The target was an SHSP domain-containing protein from Gammaproteobacteria: MAIRNPPSWMWAEACEMIDRAERMQRQFFRFGQAVHAQARWEPPVDIVAYGADMQVTVALPGVAPEHIDVRTDSGLLLIAALRPPPMQRNMTAVHRLEIPYGRFERRIALPAGHYELMEQAYVNGCLVLRLAIR

The starting antibody Fv, with its heavy chain (HC) and light chain (LC) each numbered sequentially, was: VH: QVQLQQSGPELVKPGVSVKISCKASGYTFTNFSLYWVKQRPGQGLEWIGWIFPLKDRTKYNEKFKGKATLTADTSSSTASMQLSSLTSEDSAVYFCARRDFDYFAYWGQGTSVTVSS VL: DIVLTQSPASLAVSLGQRATISCRASESVPPDIVPDLNWYQQKPGQPPKLLIYRASELASGIPARFSGSGSRTDFTLTINPVEADDVATYYCQQEYGTLTTFGSGTKLEIK

Co-folded model of the target and the binder:
């Protein structure tokens, strides 16, 4: 009898279950923090290499660019942002507020090396960074 | 429309300093690094350095350390390069340029600096 | 630091013929990285103009008679056929991290 690797559908199912669990955990922490303390969010991040450069894209919907802080430190990329509650003085009712607000924090380990931040833009609700290896 | 407008020609004596400028328009000045390039008459292009205005970070070609100083004024969207202790070797056209990710898509018109006694 | 050496330093070519310009880098980029080797055309009194990026990609608005090839340390710009408007100096340029460097330049003239 030969022991075989799990089928690819089992790996796909396991990954989906882990992702689902992570989404639930993040929602739970958000709800719990809103009850007891101000929420802190980990924004989603894409990292793509172009030659020796990295493009990092961070979902920060509704964040004013002046409230975004980006730092590089010892192979880490540190992102902090603040989105105030989306209250307008002429608002008459709230029917639903699901887009995260409050503090956003993300620490990203960059691939081998030390990087210099060369470009920082905010486009279509995303922070877009270009990082060059030193 | 991205545009880099450089200051006019400079005729200066040896031993003094000169400051040339590059005014950016058509994009958010602080968001992109701006590069400086030297070209002597009949010679090739030499990278001098870059400045990232958002973080006030700079990098210099070793050949130009002590010769060139890069600064940026975010309120006027203007980058500047100061060249110190001028000699005839500093007579050149100087360009500012901005990348479109991995190539220099935007160039200033160039600033001629002539050092003569 | 990467040094880019172009050859020849000057080139005279008849109209309608092929011009070939070489650029050699002192160091290679890692083999799993797309080369960041660019080519520029510069006419007297003008800033450089992009022709080719990433070794072989034709820039917008550039005629198909310009082409680039090469990898690692050896790169080539080809102009075929050469036209009168191509009289200029050509530069290769490479980015690696926070450093950028330009090739020594190749002047193209018509015989």
């Amino acid at each position: 009898m030969a022991i075989r690797n799990p089928p690819s559908w089992m790996w796909a199912e396991a990954c989906e279950m882990i992702d689902r669990a992570e989404r639930m955990q993040r929602q739970f922490f958000r709800f719990g923090q809103a009850v007891h303390a101000q929420a802190r969010w980990e924004p989603p991040v894409d990292i793509v290499a172009y030659g020796a450069d990295m493009q990092v894209t961070v979902a920060l919907p509704g964040v004013a660019p002046e409230h975004i802080d980006v730092r590089t430190d010892s192979g880490l990329l540190l992102i902090a942002a603040l989105r105030p509650p989306p209250m307008q003085r002429n608002m008459t009712a709230v029917h639903r507020l699901e887009i995260p607000y409050g503090r956003f924090e993300r620490r990203i380990a960059l691939p081998a090396g030390h990087y210099e931040l060369m470009e920082q833009a905010y486009v279509n609700g995303c922070l877009v960074l270009r990082l060059a290896i030193r | 429309q991205v545009q880099l407008q450089q200051s006019g020609p400079e005729l200066v004596k040896p031993g003094v300093s000169v400051k040339i400028s590059c005014k950016a328009s058509g994009y958010t000045f602080t968001n992109f690094s701006l590069y400086w390039v030297k070209q002597r008459p009949g010679q090739g292009l030499e990278w001098i350095g870059w400045i990232f205005p958002l973080k006030d970070r700079t990098k210099y070609n070793e050949k130009f350390k002590g010769k060139a100083t890069l600064t940026a004024d975010t309120s006027s969207s203007t980058a500047s390069m100061q060249l110190s202790s001028l000699t005839s070797e500093d007579s050149a056209v100087y360009f500012c340029a901005r990348r479109d990710f991995d190539y220099f898509a935007y160039w200033g018109q160039g600033t001629s600096v002539t050092v003569s006694s | 630091d990467i040094v880019l050496t172009q050859s020849p330093a000057s080139l005279a070519v008849s109209l309608g013929q092929r011009a070939t310009i070489s650029c050699r880098a002192s160091e290679s980029v890692p083999p799993d990285i797309v080369p960041d080797l660019n080519w520029y055309q510069q006419k007297p009194g003008q800033p450089p103009k992009l022709l080719i990026y990433r070794a072989s990609e034709l820039a917008s608005g550039i005629p198909a008679r310009f082409s680039g090839s090469g990898s690692r340390t050896d790169f080539t710009l080809t102009i075929n056929p050469v036209e009168a408007d191509d009289v200029a100096t050509y530069y290769c340029q490479q980015e690696y991290g926070t450093l950028t460097t330009f090739g020594s330049g190749t002047k193209l003239e018509i015989k």

All structures and binding outcomes here were computed, not measured.

## Candidate 1: HC 54

With arginine in place of HC Leu54, in CDR-H2, predicted binding went up. Both side chains lay against target Gln120, so the visible changes were elsewhere. HC Tyr35 and HC Arg99 reached target Met118, HC Phe101 met target Asp53, and HC Lys55 left target Leu117. HC Arg99 also moved away from the like charge of target Arg130. A long polar side chain may have suited the glutamine better, letting the loops resettle. This candidate became the reference.

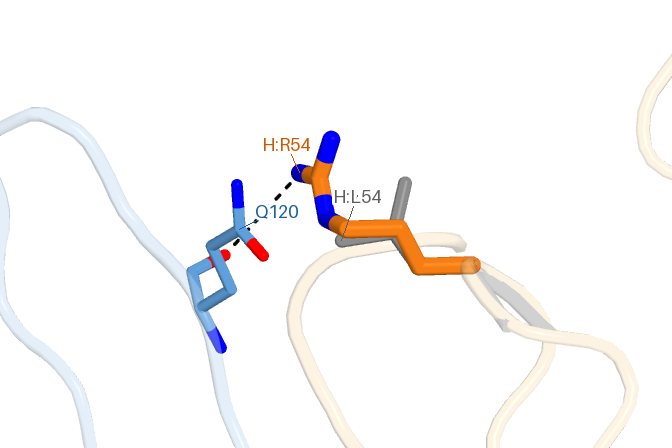
Arginine in place of HC Leu54 beside target Gln120, with the old side chain gray, the new one orange and the target blue. These views use one predicted model apiece and draw its polar contacts as dashes; only those that persist from model to model count as bonds in the text.

## Candidate 2: HC 31

In silico, aspartate in place of HC Asn31, in CDR-H1, raised affinity. The residue kept its main-chain hydrogen bond and packing with target Gln120 and added a contact with target Ala121. No salt bridge appeared, so the contacts did little to explain the preference for an acid. The mutation was carried forward.

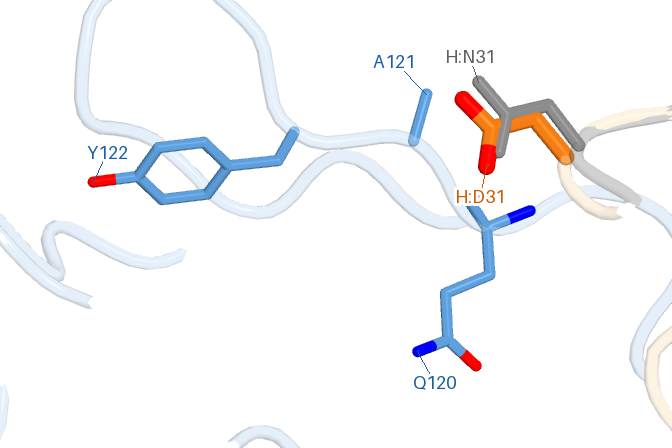
Aspartate in place of HC Asn31, with target Gln120, Ala121 and Tyr122.

## Candidate 3: HC 33

The predicted effect of leucine in place of HC Ser33 was strongly negative. The serine had sat against target Met118, hydrogen-bonding to its backbone, whereas the leucine variant could not be placed reliably on the target. Main-chain pairing needs a close approach, which the larger side chain probably obstructed. The reference stood.

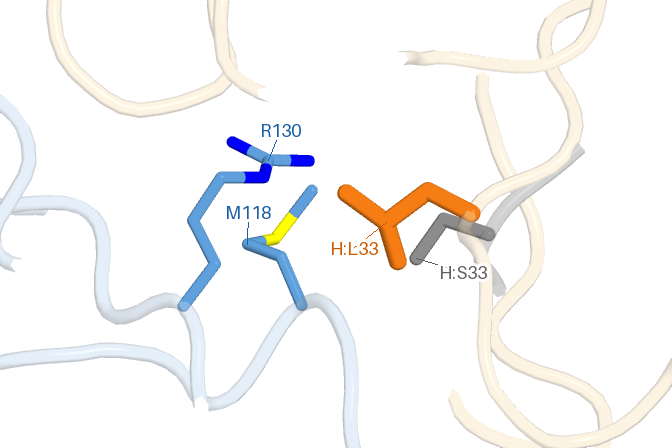
Leucine in place of HC Ser33, laid onto the earlier pose, with target Met118 and Arg130.

## Candidate 4: HC 33, LC 34 and LC 37

Together, threonine in place of HC Ser33, glutamate in place of LC Val34 and isoleucine in place of LC Leu37 were predicted to benefit binding. The threonine preserved the serine's contacts with target Met118, adding only a methyl group while keeping a hydroxyl. In CDR-L1, the glutamate just grazed target Gly51, and position 37 remained clear of the target. HC Arg99 gained a salt bridge to target Glu119, and LC Ile33 reached target Ala52. This candidate alone could not apportion the credit, and all three mutations entered the reference.

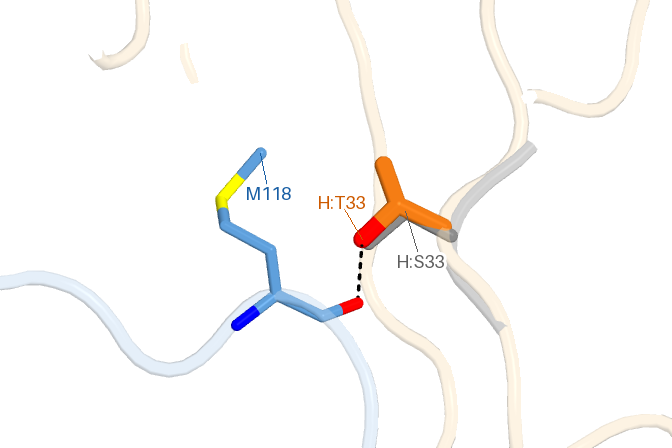
Threonine in place of HC Ser33, with target Met118.

## Candidate 5: HC 31, 33 and 50

Once leucine was put in place of HC Asp31, tyrosine in place of HC Thr33 and isoleucine in place of HC Trp50, the modelled antibody bound far more loosely. No dependable pose emerged. The first two positions had paired with the target backbone at Gln120 and Met118, while the tryptophan had covered target Glu116 and Met118. Crowding at 33 would fit the earlier leucine result, but either of the other mutations could have contributed. None was kept.

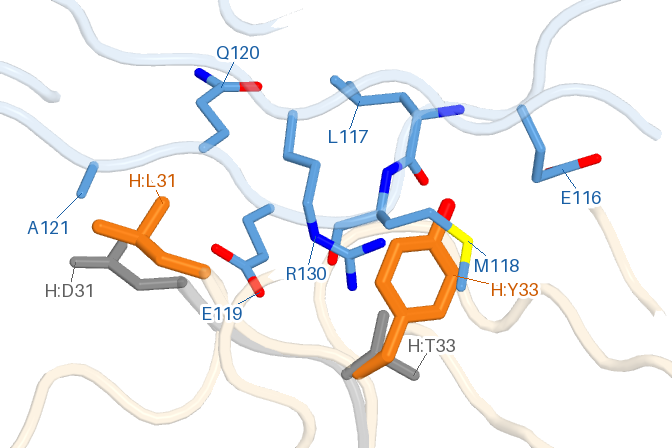
Leucine in place of HC Asp31 and tyrosine in place of HC Thr33, laid onto the earlier pose, with target Glu116 through Ala121 and Arg130.

## Candidate 6: HC 31, HC 57 and LC 96

The variant with asparagine in place of HC Asp31, histidine in place of HC Arg57 and arginine in place of LC Tyr96 was expected to bind much less tightly than the reference. The asparagine retained the contacts with target Gln120 and Ala121, though it undid an earlier gain. The histidine traded a salt bridge with target Glu116 for a hydrogen bond and packing. In CDR-L3, the tyrosine had rested on target Ala52 and Ile133, nonpolar partners with which the arginine made no lasting contact. HC Arg99 also lost its contacts with target Glu119 and Arg130. The blame could not be divided, and the reference stayed.

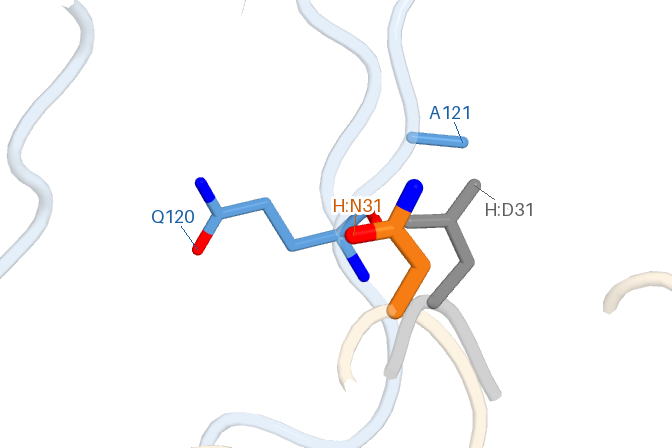
Asparagine in place of HC Asp31, with target Gln120 and Ala121.

## Candidate 7: HC 33

With leucine in place of HC Thr33, predicted binding went down sharply. The threonine's close fit at target Met118 gave way to an uncertain pose, again suggesting too little room for a bulky, nonpolar side chain. Threonine remained.

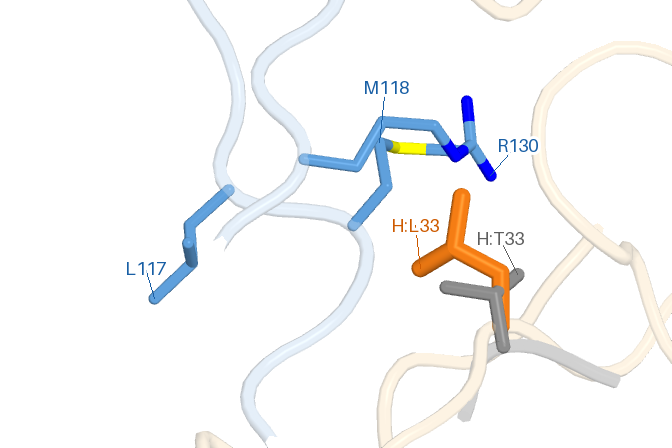
Leucine in place of HC Thr33, laid onto the earlier pose, with target Leu117, Met118 and Arg130.

## Candidate 8: HC 33

In silico, serine in place of HC Thr33 lowered affinity greatly. The hydrogen bonds to the backbone of target Met118 survived, but the packing against that residue was lost. Threonine's methyl group may have filled a small gap or steadied the loop, although so slight a contact change hardly explained the size of the drop. With both LC mutations from candidate 4 still present, this showed that threonine itself mattered in that background, and it was retained.

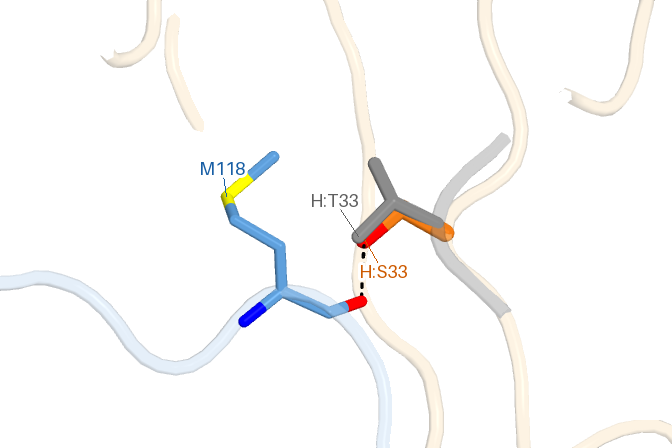
Serine in place of HC Thr33, with target Met118.

## Candidate 9: LC 36

The computed effect of glycine in place of LC Asp36, in CDR-L1, was about neutral. The aspartate had lain near the like charge of target Asp53, and the glycine made no steady contact. Any relief of repulsion may have been offset as HC Arg99 lost its salt bridge to target Glu119 and HC Phe101 left target Gln55. The reference was unchanged.

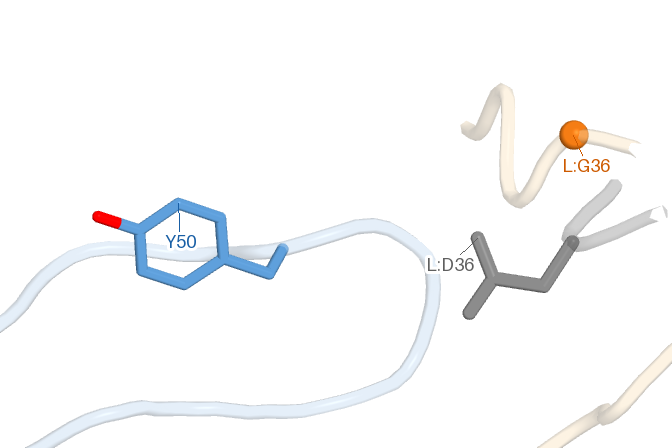
Glycine in place of LC Asp36, with target Tyr50.

## Candidate 10: HC 52

Tyrosine in place of HC Phe52, in CDR-H2, was predicted to be highly detrimental. The phenylalanine had lain across target Leu117, Met118 and Glu119, and with tyrosine the complex could not be modelled with confidence. The added hydroxyl presumably lacked either space or a hydrogen-bonding partner against this strand. Phenylalanine stayed.

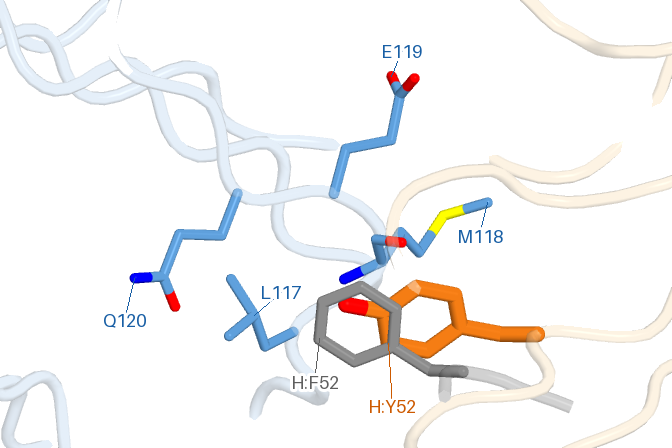
Tyrosine in place of HC Phe52, with target Leu117 through Gln120.

## Candidate 11: HC 50, 52 and 55

Once phenylalanine was put in place of HC Trp50, glycine in place of HC Phe52 and arginine in place of HC Lys55, the antibody was expected to bind far more loosely. There was no trustworthy pose to inspect. The mutations shrank one aromatic and removed the other from the surface covering target Glu116 through Glu119, and replaced the lysine that had hydrogen-bonded to the backbone of target Val70. Lost aromatic packing seemed the likeliest cause, but was not isolated. All three were discarded.

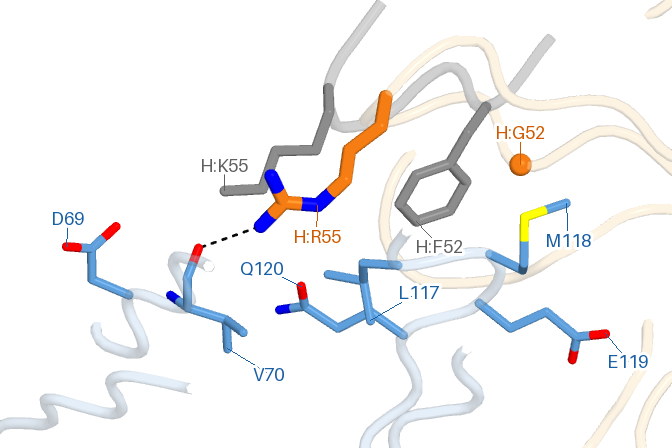
Arginine in place of HC Lys55 and glycine in place of HC Phe52, with target Asp69, Val70 and Leu117 through Gln120.

## Candidate 12: HC 54, HC 100 and LC 36

The variant with asparagine in place of HC Arg54, histidine in place of HC Asp100 and tyrosine in place of LC Asp36 was predicted to bind much less tightly than the reference. The shorter asparagine scarcely reached target Gln120, and the histidine, in CDR-H3, lost the aspartate's marginal contact with target Glu119. The tyrosine replaced a like-charge approach to target Asp53 with packing on target Tyr50 and Gly51, while LC Thr98 lost contact with target Arg134. New packing was evidently no guarantee of a net gain, and the reference held.

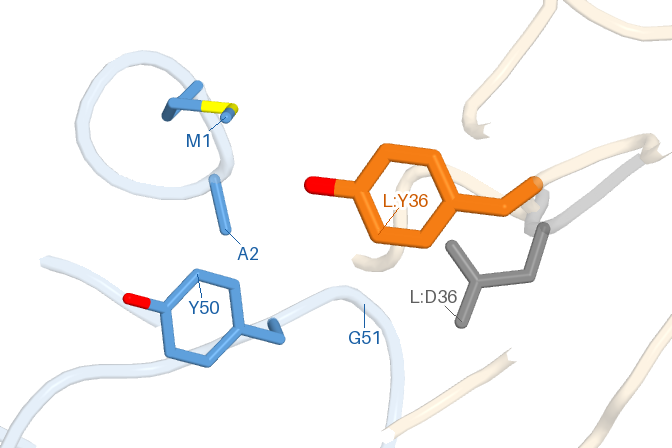
Tyrosine in place of LC Asp36, with the old binder laid onto the new pose, near target Tyr50 and Gly51.

## Candidate 13: HC 102 and LC 31

With threonine in place of HC Asp102 and glutamate in place of LC Pro31, predicted binding went up. Neither position touched the target steadily, before or after, so the effect was probably indirect, perhaps through the shapes of CDR-H3 and CDR-L1. HC Thr33 exchanged its packing on target Met118 for hydrogen bonds to target Glu119. HC Phe101 gained target Ala121 and left target Gln55, and HC Arg99 lost its salt bridge to target Glu119. Both mutations, their effects inseparable, entered the reference.

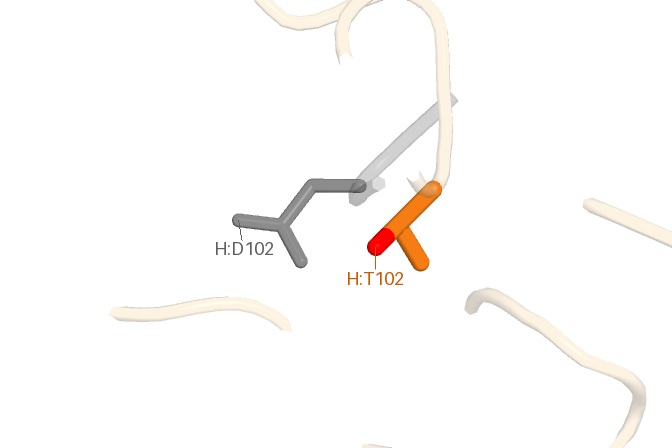
Threonine in place of HC Asp102, with no target residue near enough to be drawn.

## Candidate 14: HC 57

In silico, valine in place of HC Arg57, in CDR-H2, lowered affinity. The arginine had formed a salt bridge with target Glu116, which the short, uncharged valine only brushed. That bridge apparently outweighed the cost of lying near target Arg134. HC Thr33 also regained its packing on target Met118 and lost a hydrogen bond to target Glu119. Arginine was kept.

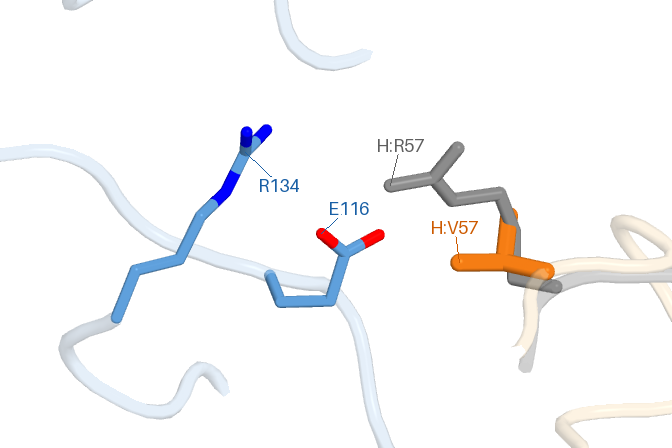
Valine in place of HC Arg57, with target Glu116 and Arg134.

## What the predictions favored

Candidate 13 was the best overall, with a confidently modelled interface and predicted binding far better than at the start. It carried HC Asp31, Thr33, Arg54 and Thr102, together with LC Glu31, Glu34 and Ile37.

Its sequence was: VH: QVQLQQSGPELVKPGVSVKISCKASGYTFTDFTLYWVKQRPGQGLEWIGWIFPRKDRTKYNEKFKGKATLTADTSSSTASMQLSSLTSEDSAVYFCARRDFTYFAYWGQGTSVTVSS VL: DIVLTQSPASLAVSLGQRATISCRASESVPEDIEPDINWYQQKPGQPPKLLIYRASELASGIPARFSGSGSRTDFTLTINPVEADDVATYYCQQEYGTLTTFGSGTKLEIK

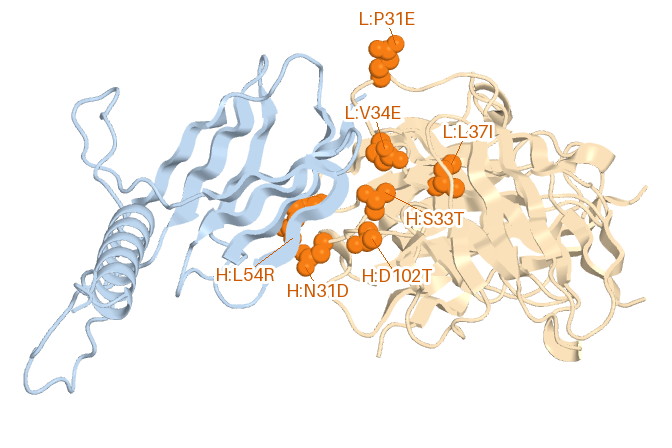
The final complex, with the target pale blue, the binder pale orange and the side chains that differ from the start as orange spheres.

The predictions favored a close fit along the target strand from Glu116 to Ala121. HC 31 and HC 33 paired with its backbone at Gln120 and Met118, with aspartate preferred to asparagine at 31 and the small, hydroxyl-bearing threonine best at 33. The aromatic rings of HC Trp50 and Phe52 covered the strand. Long, basic side chains flanked them: HC Arg54 on target Gln120, HC Lys55 at the backbone of target Val70, and HC Arg57 paired with target Glu116.

Beyond that strand, HC Arg99 bridged to target Asp53, HC Phe101 lay on target Val128 through Arg130, and LC Thr98 paired with the backbone of target Ile133, though none was varied. LC Tyr96 supplied a ring against target Ala52 and Ile133.

The models argued against bulk at HC 33, even an added hydroxyl at HC 52, and a short, uncharged residue at HC 57. More tentatively, since these came in combinations, they also disfavored replacing HC Trp50 or LC Tyr96 and shortening HC Arg54.